Designing an antibody against a flagellar FlbD family protein

The target is a flagellar FlbD family protein from Selenomonadaceae, possibly a single domain of it. Its site spans strands, loops and a helical face.

Target sequence: MREGMEGEPVMIMLTKFNSKTNKKGEFVLNAEIIESIEETPDTVVTLTNGKKLIVEEPMEEIVRRTIKYRRALHQN

The binder is an antibody Fv, with heavy (HC) and light (LC) chains each numbered sequentially.

Starting design: VH: EVQLVESGPGLVQPSQSLSITCTVSGFSLDDYRVHWVRQSPGKGLEWLGVISNTDRLLYNAAFISRLSITKDNSKSQVFFKMNSLQPNDTAVYYCDRGDQFTTPMEYWGQGTLVTVSA VL: DVLMTQSPLSLPVSLGDQASISCRSSQTLQDIFRPNNLEWYLQKPGQSPKLLIYKVKNYRYGVPDRFSGSGSGTDFTLKISRVEAEDLGVYYCFQTFNKRLTFGGGTKLEIK

Modelled complex:
Amino acid sequence: MREGMEGEPVMIMLTKFNSKTNKKGEFVLNAEIIESIEETPDTVVTLTNGKKLIVEEPMEEIVRRTIKYRRALHQN
Amino acid sequence: EVQLVESGPGLVQPSQSLSITCTVSGFSLDDYRVHWVRQSPGKGLEWLGVISNTDRLLYNAAFISRLSITKDNSKSQVFFKMNSLQPNDTAVYYCDRGDQFTTPMEYWGQGTLVTVSA
Amino acid sequence: DVLMTQSPLSLPVSLGDQASISCRSSQTLQDIFRPNNLEWYLQKPGQSPKLLIYKVKNYRYGVPDRFSGSGSGTDFTLKISRVEAEDLGVYYCFQTFNKRLTFGGGTKLEIK
Repeated sequence: MREGMEGEPVMIMLTKFNSKTNKKGEFVLNAEIIESIEETPDTVVTLTNGKKLIVEEPMEEIVRRTIKYRRALHQN
Repeated sequence: EVQLVESGPGLVQPSQSLSITCTVSGFSLDDYRVHWVRQSPGKGLEWLGVISNTDRLLYNAAFISRLSITKDNSKSQVFFKMNSLQPNDTAVYYCDRGDQFTTPMEYWGQGTLVTVSA
Repeated sequence: DVLMTQSPLSLPVSLGDQASISCRSSQTLQDIFRPNNLEWYLQKPGQSPKLLIYKVKNYRYGVPDRFSGSGSGTDFTLKISRVEAEDLGVYYCFQTFNKRLTFGGGTKLEIK
């Protein structure tokens, strides 16, 4: 097991849509607390604590950002 | 009380279009998704598409070329239109409310029978 | 498309029997970020389908304890420990993996 990988956060930037205000806002999320992502058709991120967010990014982009961030950490 | 009621033409001639109106009550289309599903004797249940509370659409790939789903939130109505009907499109058509964030179709309409004459 | 194959097509039982209904997908419904979004619906004669179970083993309010869902990946099962008359009808599985939403072909639970 790679010990450094267990303790390091994978941080990604996402865009949350607030349906009450019809406004968008960027935020940073620790990808390690993502339990699941569903795009049917809205992208819904479910966190490990059960909280759900609708984000503007498609699921494939979230996955891509997670992979890109991990590769950056491995380059030292 | 959550209700969905489908209103359709009953009988459609071959090659013509089908229009069904789903009138909802007890919830707002600003907050919930509406799915369309049909049921035929030969094929069972078929999921057709969904319009989300953020006005996004997803269609079953087999129907995307001839299916259109729209809505009017102020009228609490969702509109289903399917072109180029054939006899094997004979089915009961349902509209269903999905969950606010996820897909489970917890509330179903009674369905409306659409028959395409031979 | 993801094909959902249910078996058996017809399951005759006596009241009080155990029943087991299988749903198999043509590809895995599980991924690092995509949960097993497998749902079960019951359609009683003359009624619209009704949701019983979502995400494999989460039960809609009011579903009796005799129902249990299980499985992962490609193989999913609905079990009824003691079949009652109100359980008779057609059971459908449904999946929502990767923007593809498909029903299984159905299993009719009926009296012998």

Binder residues carry a chain label, and unlabelled residues are the target's. Each variant is compared with the template, the best design so far. All structures and binding effects are computed estimates, untested by experiment.

What happens with HC S52H, LC F33L and LC K99W? HC Ser52 touches Pro41 and hydrogen-bonds to Asp42. LC Phe33 lies against Ile34, Ile37 and Val63, pairing its backbone with that of Ile37, and LC Lys99 forms a salt bridge with Glu39. The variant comes out far behind in the prediction, with no reliable placement. Crowding near Pro41, reduced hydrophobic cover and a lost charge pair could each contribute.

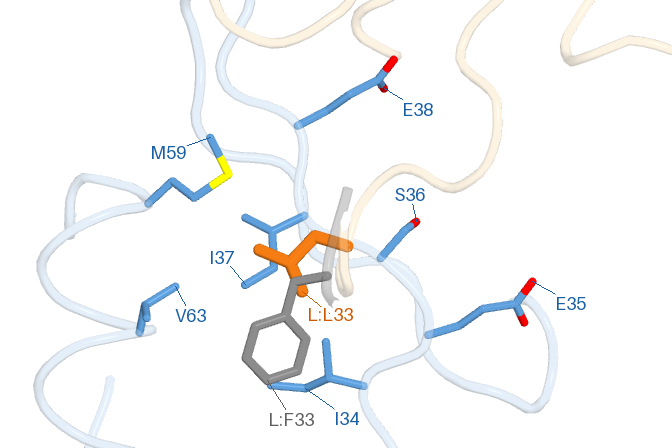
LC F33L, laid onto the template's pose near Ile34, Ile37 and Val63, with the old side chain gray, the new one orange and target residues blue. Here and below, any dashes link polar atoms that lie close in one sampled model; the text goes by what most predictions agree on, which may be fewer bonds.

How do HC R56N, HC F101I and LC L101I fare? HC Arg56 touches Pro41 and pairs with Glu56, HC Phe101 covers Val44, Lys52 and Ile54, and LC Leu101 grazes Thr40. A weaker binder is expected, and its position is uncertain. Asparagine cannot form the salt bridge, and isoleucine may cover the strands less well than a flat ring.

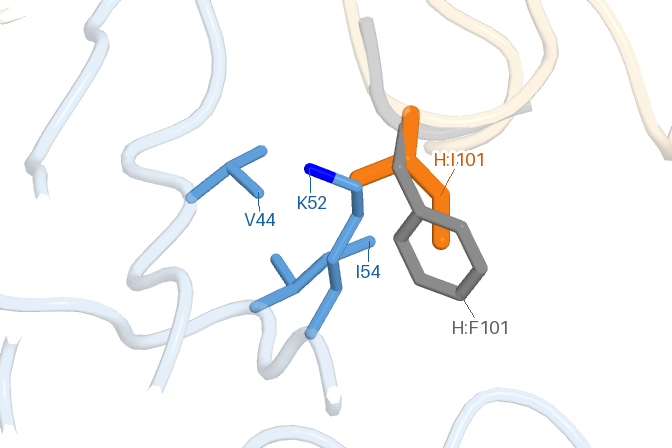
HC F101I beside Val44, Lys52 and Ile54.

What about HC S52P, N53Q and L58I, all in CDR-H2? HC Ser52 and HC Leu58 meet Pro41, the serine also bonding to Asp42, which HC Asn53 only brushes. These edits are predicted to destabilize the complex greatly, leaving no trustworthy arrangement. Proline lacks the hydroxyl and constrains the backbone, which may distort this loop.

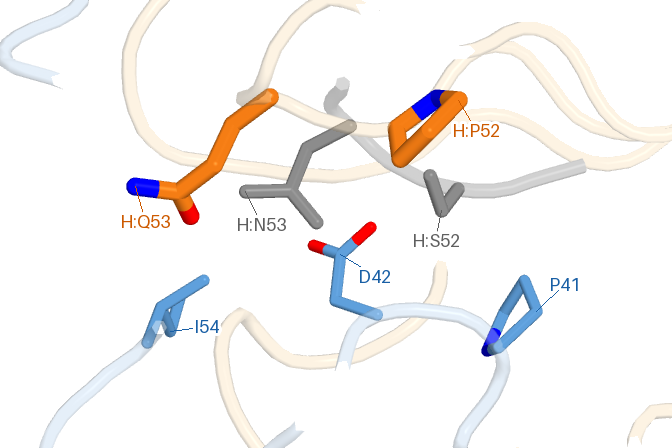
HC S52P and N53Q near Pro41 and Asp42.

Where do HC T54R, HC T102S and LC R34Q lead? HC Thr54 hydrogen-bonds to Asp42, HC Thr102 touches Lys52, and LC Arg34 rests on Met59. The variant comes out ahead in the prediction and becomes the template. HC Arg54 reaches Phe17 and forms salt bridges with Asp42 and Glu56. HC Ser102 lets go of the target, LC Gln34 stays on Met59, and LC Phe33 trades Val63 for Ser36. A positive charge plausibly suits the acidic patch, though the credit cannot be divided among the edits.

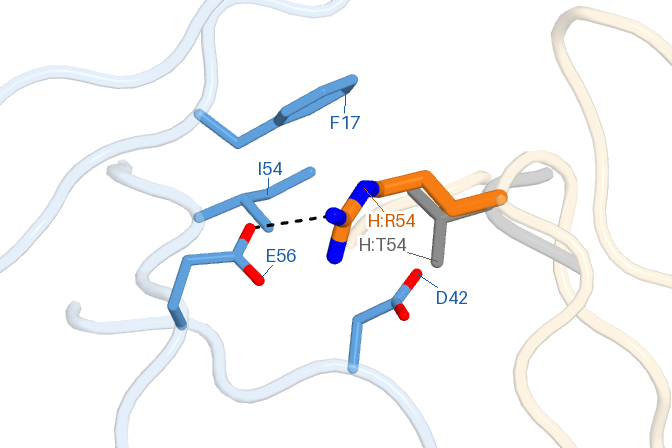
HC T54R with Phe17, Asp42 and Glu56.

What if HC R54T restores the threonine, alongside HC F101Y and LC D31S? HC Arg54 holds those salt bridges, HC Phe101 covers Val44, Lys52 and Ile54, and LC Asp31 has no lasting contact. Predicted binding is about level, so the template stays. HC Thr54 touches Phe17 and hydrogen-bonds to Asp42, HC Tyr101 keeps the ring's partners, and LC Ser31 remains free. Either the arginine's salt bridges add little, or the other edits offset their loss.

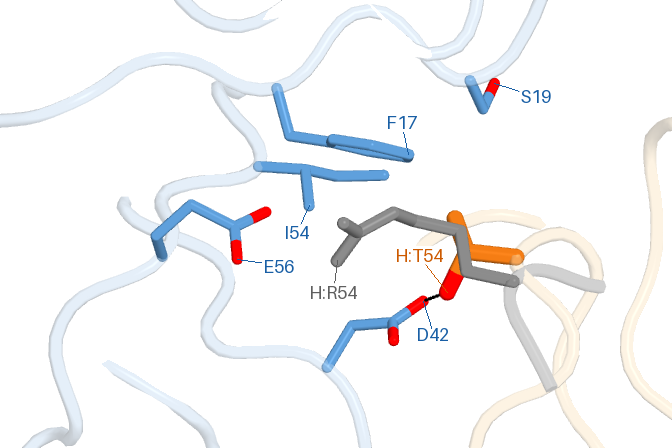
HC R54T near Phe17, Asp42 and Glu56.

How does the complex respond to HC S52N, HC R54S and LC N37H? HC Ser52 and HC Arg54 both engage Asp42, while LC Asn37 hydrogen-bonds to Glu38. A much weaker binder is expected, and the model cannot place it with confidence. Since the loss of HC Arg54 was just tolerated, suspicion falls more on the other edits, or on disturbing neighboring partners of Asp42 together.

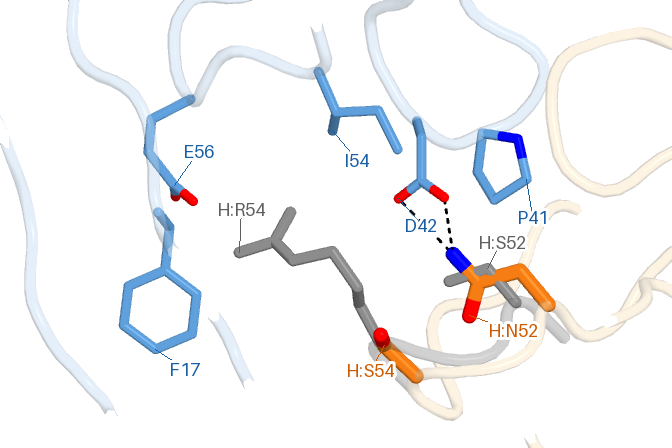
HC R54S and S52N around Pro41, Asp42 and Glu56.

What comes of HC F101Y with LC L38V and LC R100Q? HC Phe101 lies over Val44, Lys52 and Ile54, and neither LC residue steadily touches the target. The set is predicted to stabilize the complex and is carried forward. HC Tyr101 keeps the same partners, the edited LC positions remain out of contact, and LC Phe33 leaves Ser36. The contacts do not explain the gain, and tyrosine also appeared in the level variant, so it cannot simply take the credit.

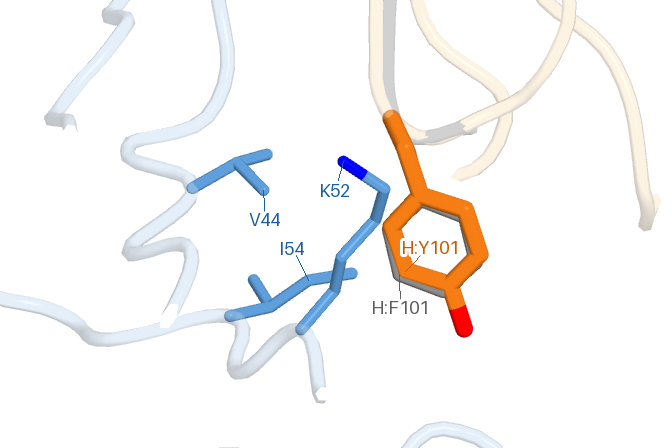
HC F101Y against Val44, Lys52 and Ile54.

And HC R33L with LC F33E and LC K55Y? HC Arg33 hydrogen-bonds to Thr40 and touches Pro41. LC Phe33 now meets Ile34, Ile37 and Thr66, and LC Lys55 sits near the like charge of Lys52. The prediction puts this variant far behind, without a dependable binding mode. Any relief from repulsion is probably outweighed by losing the bonds to Thr40 and putting a carboxylate on a hydrophobic surface.

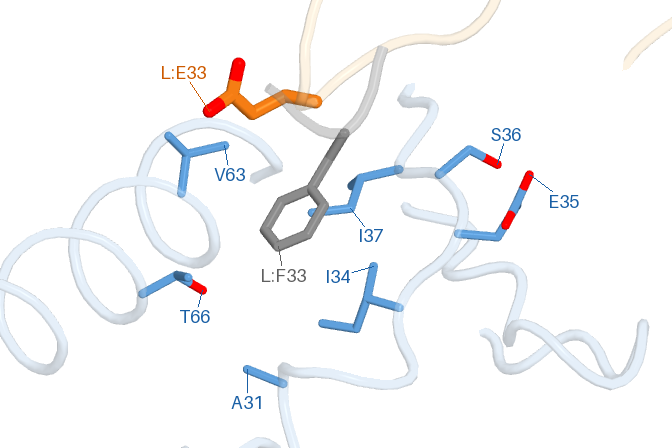
LC F33E near Ile34, Ile37 and Thr66.

What do HC T103S, LC Q30S and LC I32P do? HC Thr103 rests on Thr40 and LC Ile32 on Val63, while LC Gln30 has no regular partner. They are predicted to destabilize the complex. HC Ser103 only skims Thr40, LC Pro32 leaves Val63 and grazes Glu35, and LC Ser30 stays free. New contacts elsewhere, including LC Phe33 with Val63, apparently fail to repay the lost packing of the branched side chains.

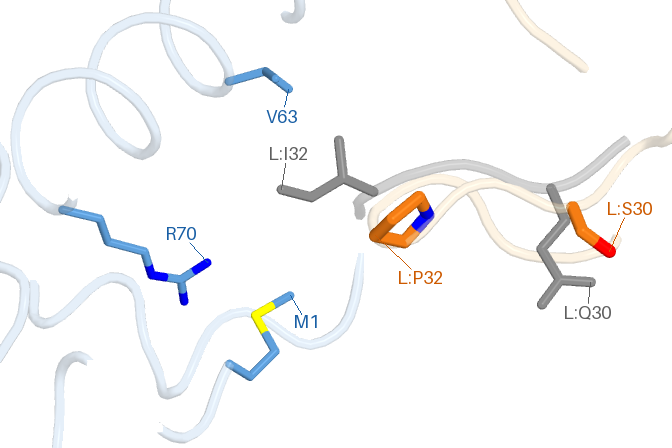
LC I32P and Q30S with Val63 and Arg70.

What is the effect of HC R33A, R54Q and Y101G? HC Arg33 bonds to Thr40, HC Arg54 pairs with Asp42 and Glu56, and HC Tyr101 covers Val44, Lys52 and Ile54. The variant is expected to be a far weaker binder, with its docking unresolved. Removing hydrogen bonds, charge and aromatic cover together likely leaves the HC too little to grip with.

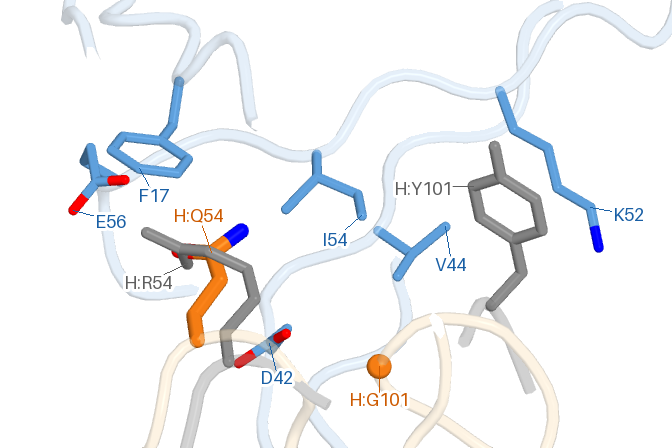
HC R54Q and Y101G with Asp42, Val44, Lys52, Ile54 and Glu56.

How do HC V50M, HC R56K and LC Q34I compare? HC Val50 and HC Arg56 flank Pro41, the arginine also touching Asp42, and LC Gln34 lies on Met59. This variant comes out well behind in the prediction, and no placement is convincing. Methionine may crowd Pro41, and lysine keeps the charge but lacks arginine's broad, flat tip.

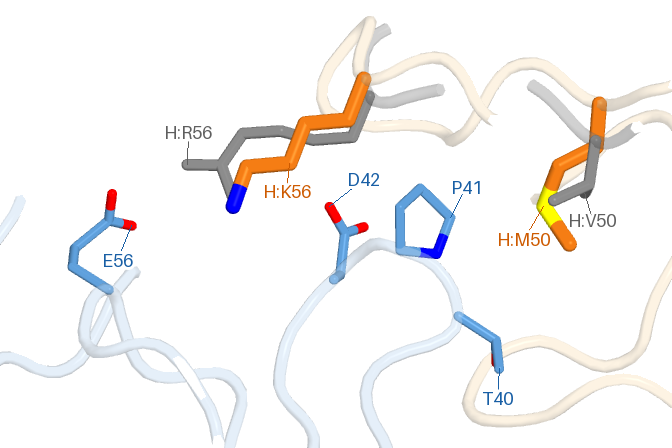
HC R56K and V50M around Pro41, Asp42 and Glu56.

What follows from LC P35R, N36D and K57S? LC Pro35 touches Ser36, and the others make no steady contact. A stronger binder is expected, and this becomes the template. LC Arg35 keeps Ser36 and adds a hydrogen bond to the backbone of Glu35, while LC Asp36 and LC Ser57 stay free. LC Phe33 gains Ile62 and Val63, LC Asn37 regains its bond to Glu38, and LC Lys55 no longer sits close to Lys52. CDR-L1 seems to seat better, though no single edit can be credited.

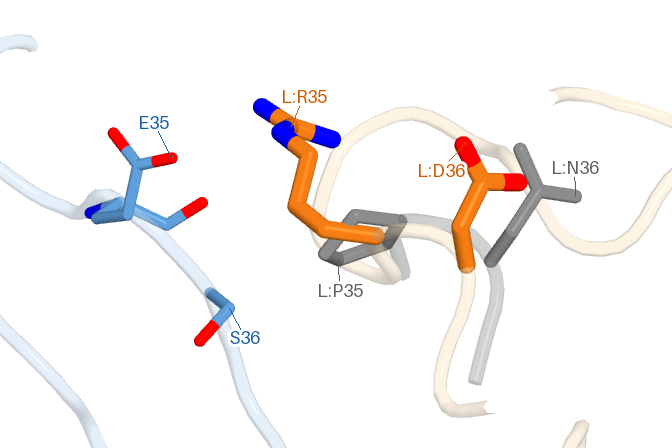
LC P35R and N36D beside Glu35 and Ser36.

What happens under HC V50M, S52G and L58F? All the original residues meet Pro41, and HC Ser52 also bonds to Asp42. A large destabilization is predicted, with the complex left poorly defined. Bulkier walls and a missing hydroxyl may spoil the cradle around Pro41. Glycine adds no bulk, so crowding at HC position 52 cannot be the whole explanation for these losses.

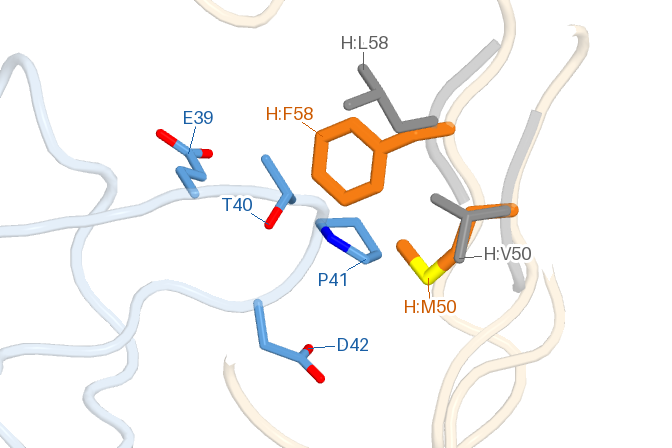
HC L58F and V50M laid onto the template's pose near Thr40, Pro41 and Asp42.

Where do HC S52D, R56K and T103V leave the design? HC Ser52 bonds to Asp42, HC Arg56 touches Pro41 and Asp42 and pairs with Glu56, and HC Thr103 meets Thr40. It falls far behind in the prediction and finds no credible fit. Aspartate would face the like charge of Asp42, although lysine at HC position 56 has also accompanied a large loss before.

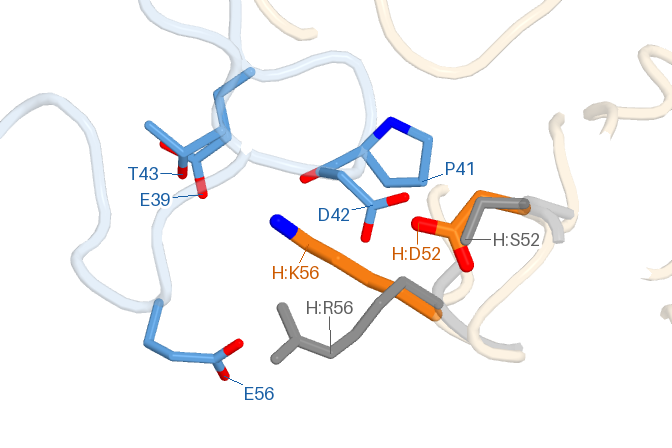
HC R56K and S52D laid onto the template's pose near Pro41, Asp42 and Glu56.

What about LC F33D, R35K and L101R? LC Phe33 lies against Ile34, Ile37, Ile62, Val63 and Thr66, LC Arg35 bonds to the Glu35 backbone, and LC Leu101 grazes Thr40. The result is expected to be a much weaker binder. LC Asp33 keeps its backbone bond and contact with Ile37 but loses the rest. LC Lys35 forms a salt bridge with Glu35, LC Arg101 brushes Glu39 and Thr40, and HC Arg33 and HC Arg56 gain salt bridges with Asp42. The added charge pairs apparently cannot replace the ring's hydrophobic packing.

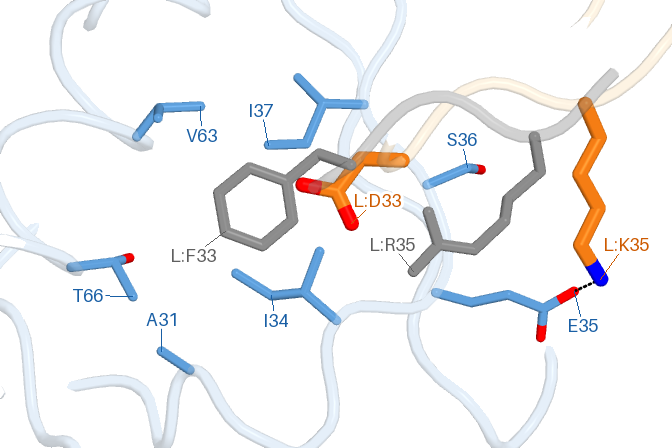
LC F33D and R35K with Ile34, Glu35, Ile37 and Val63.

The best design overall carries HC T54R, F101Y and T102S with LC R34Q, P35R, N36D, L38V, K57S and R100Q. It comes out far ahead of the start in the prediction, with moderate confidence in its interface.

Final design: VH: EVQLVESGPGLVQPSQSLSITCTVSGFSLDDYRVHWVRQSPGKGLEWLGVISNRDRLLYNAAFISRLSITKDNSKSQVFFKMNSLQPNDTAVYYCDRGDQYSTPMEYWGQGTLVTVSA VL: DVLMTQSPLSLPVSLGDQASISCRSSQTLQDIFQRDNVEWYLQKPGQSPKLLIYKVSNYRYGVPDRFSGSGSGTDFTLKISRVEAEDLGVYYCFQTFNKQLTFGGGTKLEIK

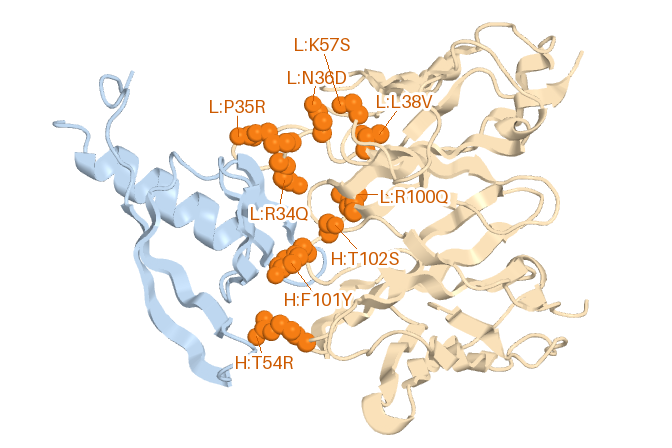
The whole final complex, with the target pale blue, the binder pale orange and side chains that differ from the start as orange spheres.

What, then, does this target want? Every variant combines edits, so each preference is an inference. The predictions favor a snug cradle for Pro41, built from HC Val50, Ser52 and Leu58, with the serine bonding to Asp42. Around it they favor HC Arg33 for Thr40 and HC Arg56 for Glu56. HC position 54 takes arginine, though threonine appears workable. They also favor an aromatic ring at HC position 101 over Val44, Lys52 and Ile54, and LC Phe33 in the hydrophobic patch between Ile37 and the helix. Branched HC Thr103 and LC Ile32 add packing, while LC Arg35, Asn37, Lys55 and Lys99 supply polar partners along Glu35, Glu38 and Glu39.

The predictions disfavor replacing HC Ser52, adding bulk around Pro41, exchanging HC Arg33 or Arg56, removing either aromatic ring, and placing an acid at LC position 33.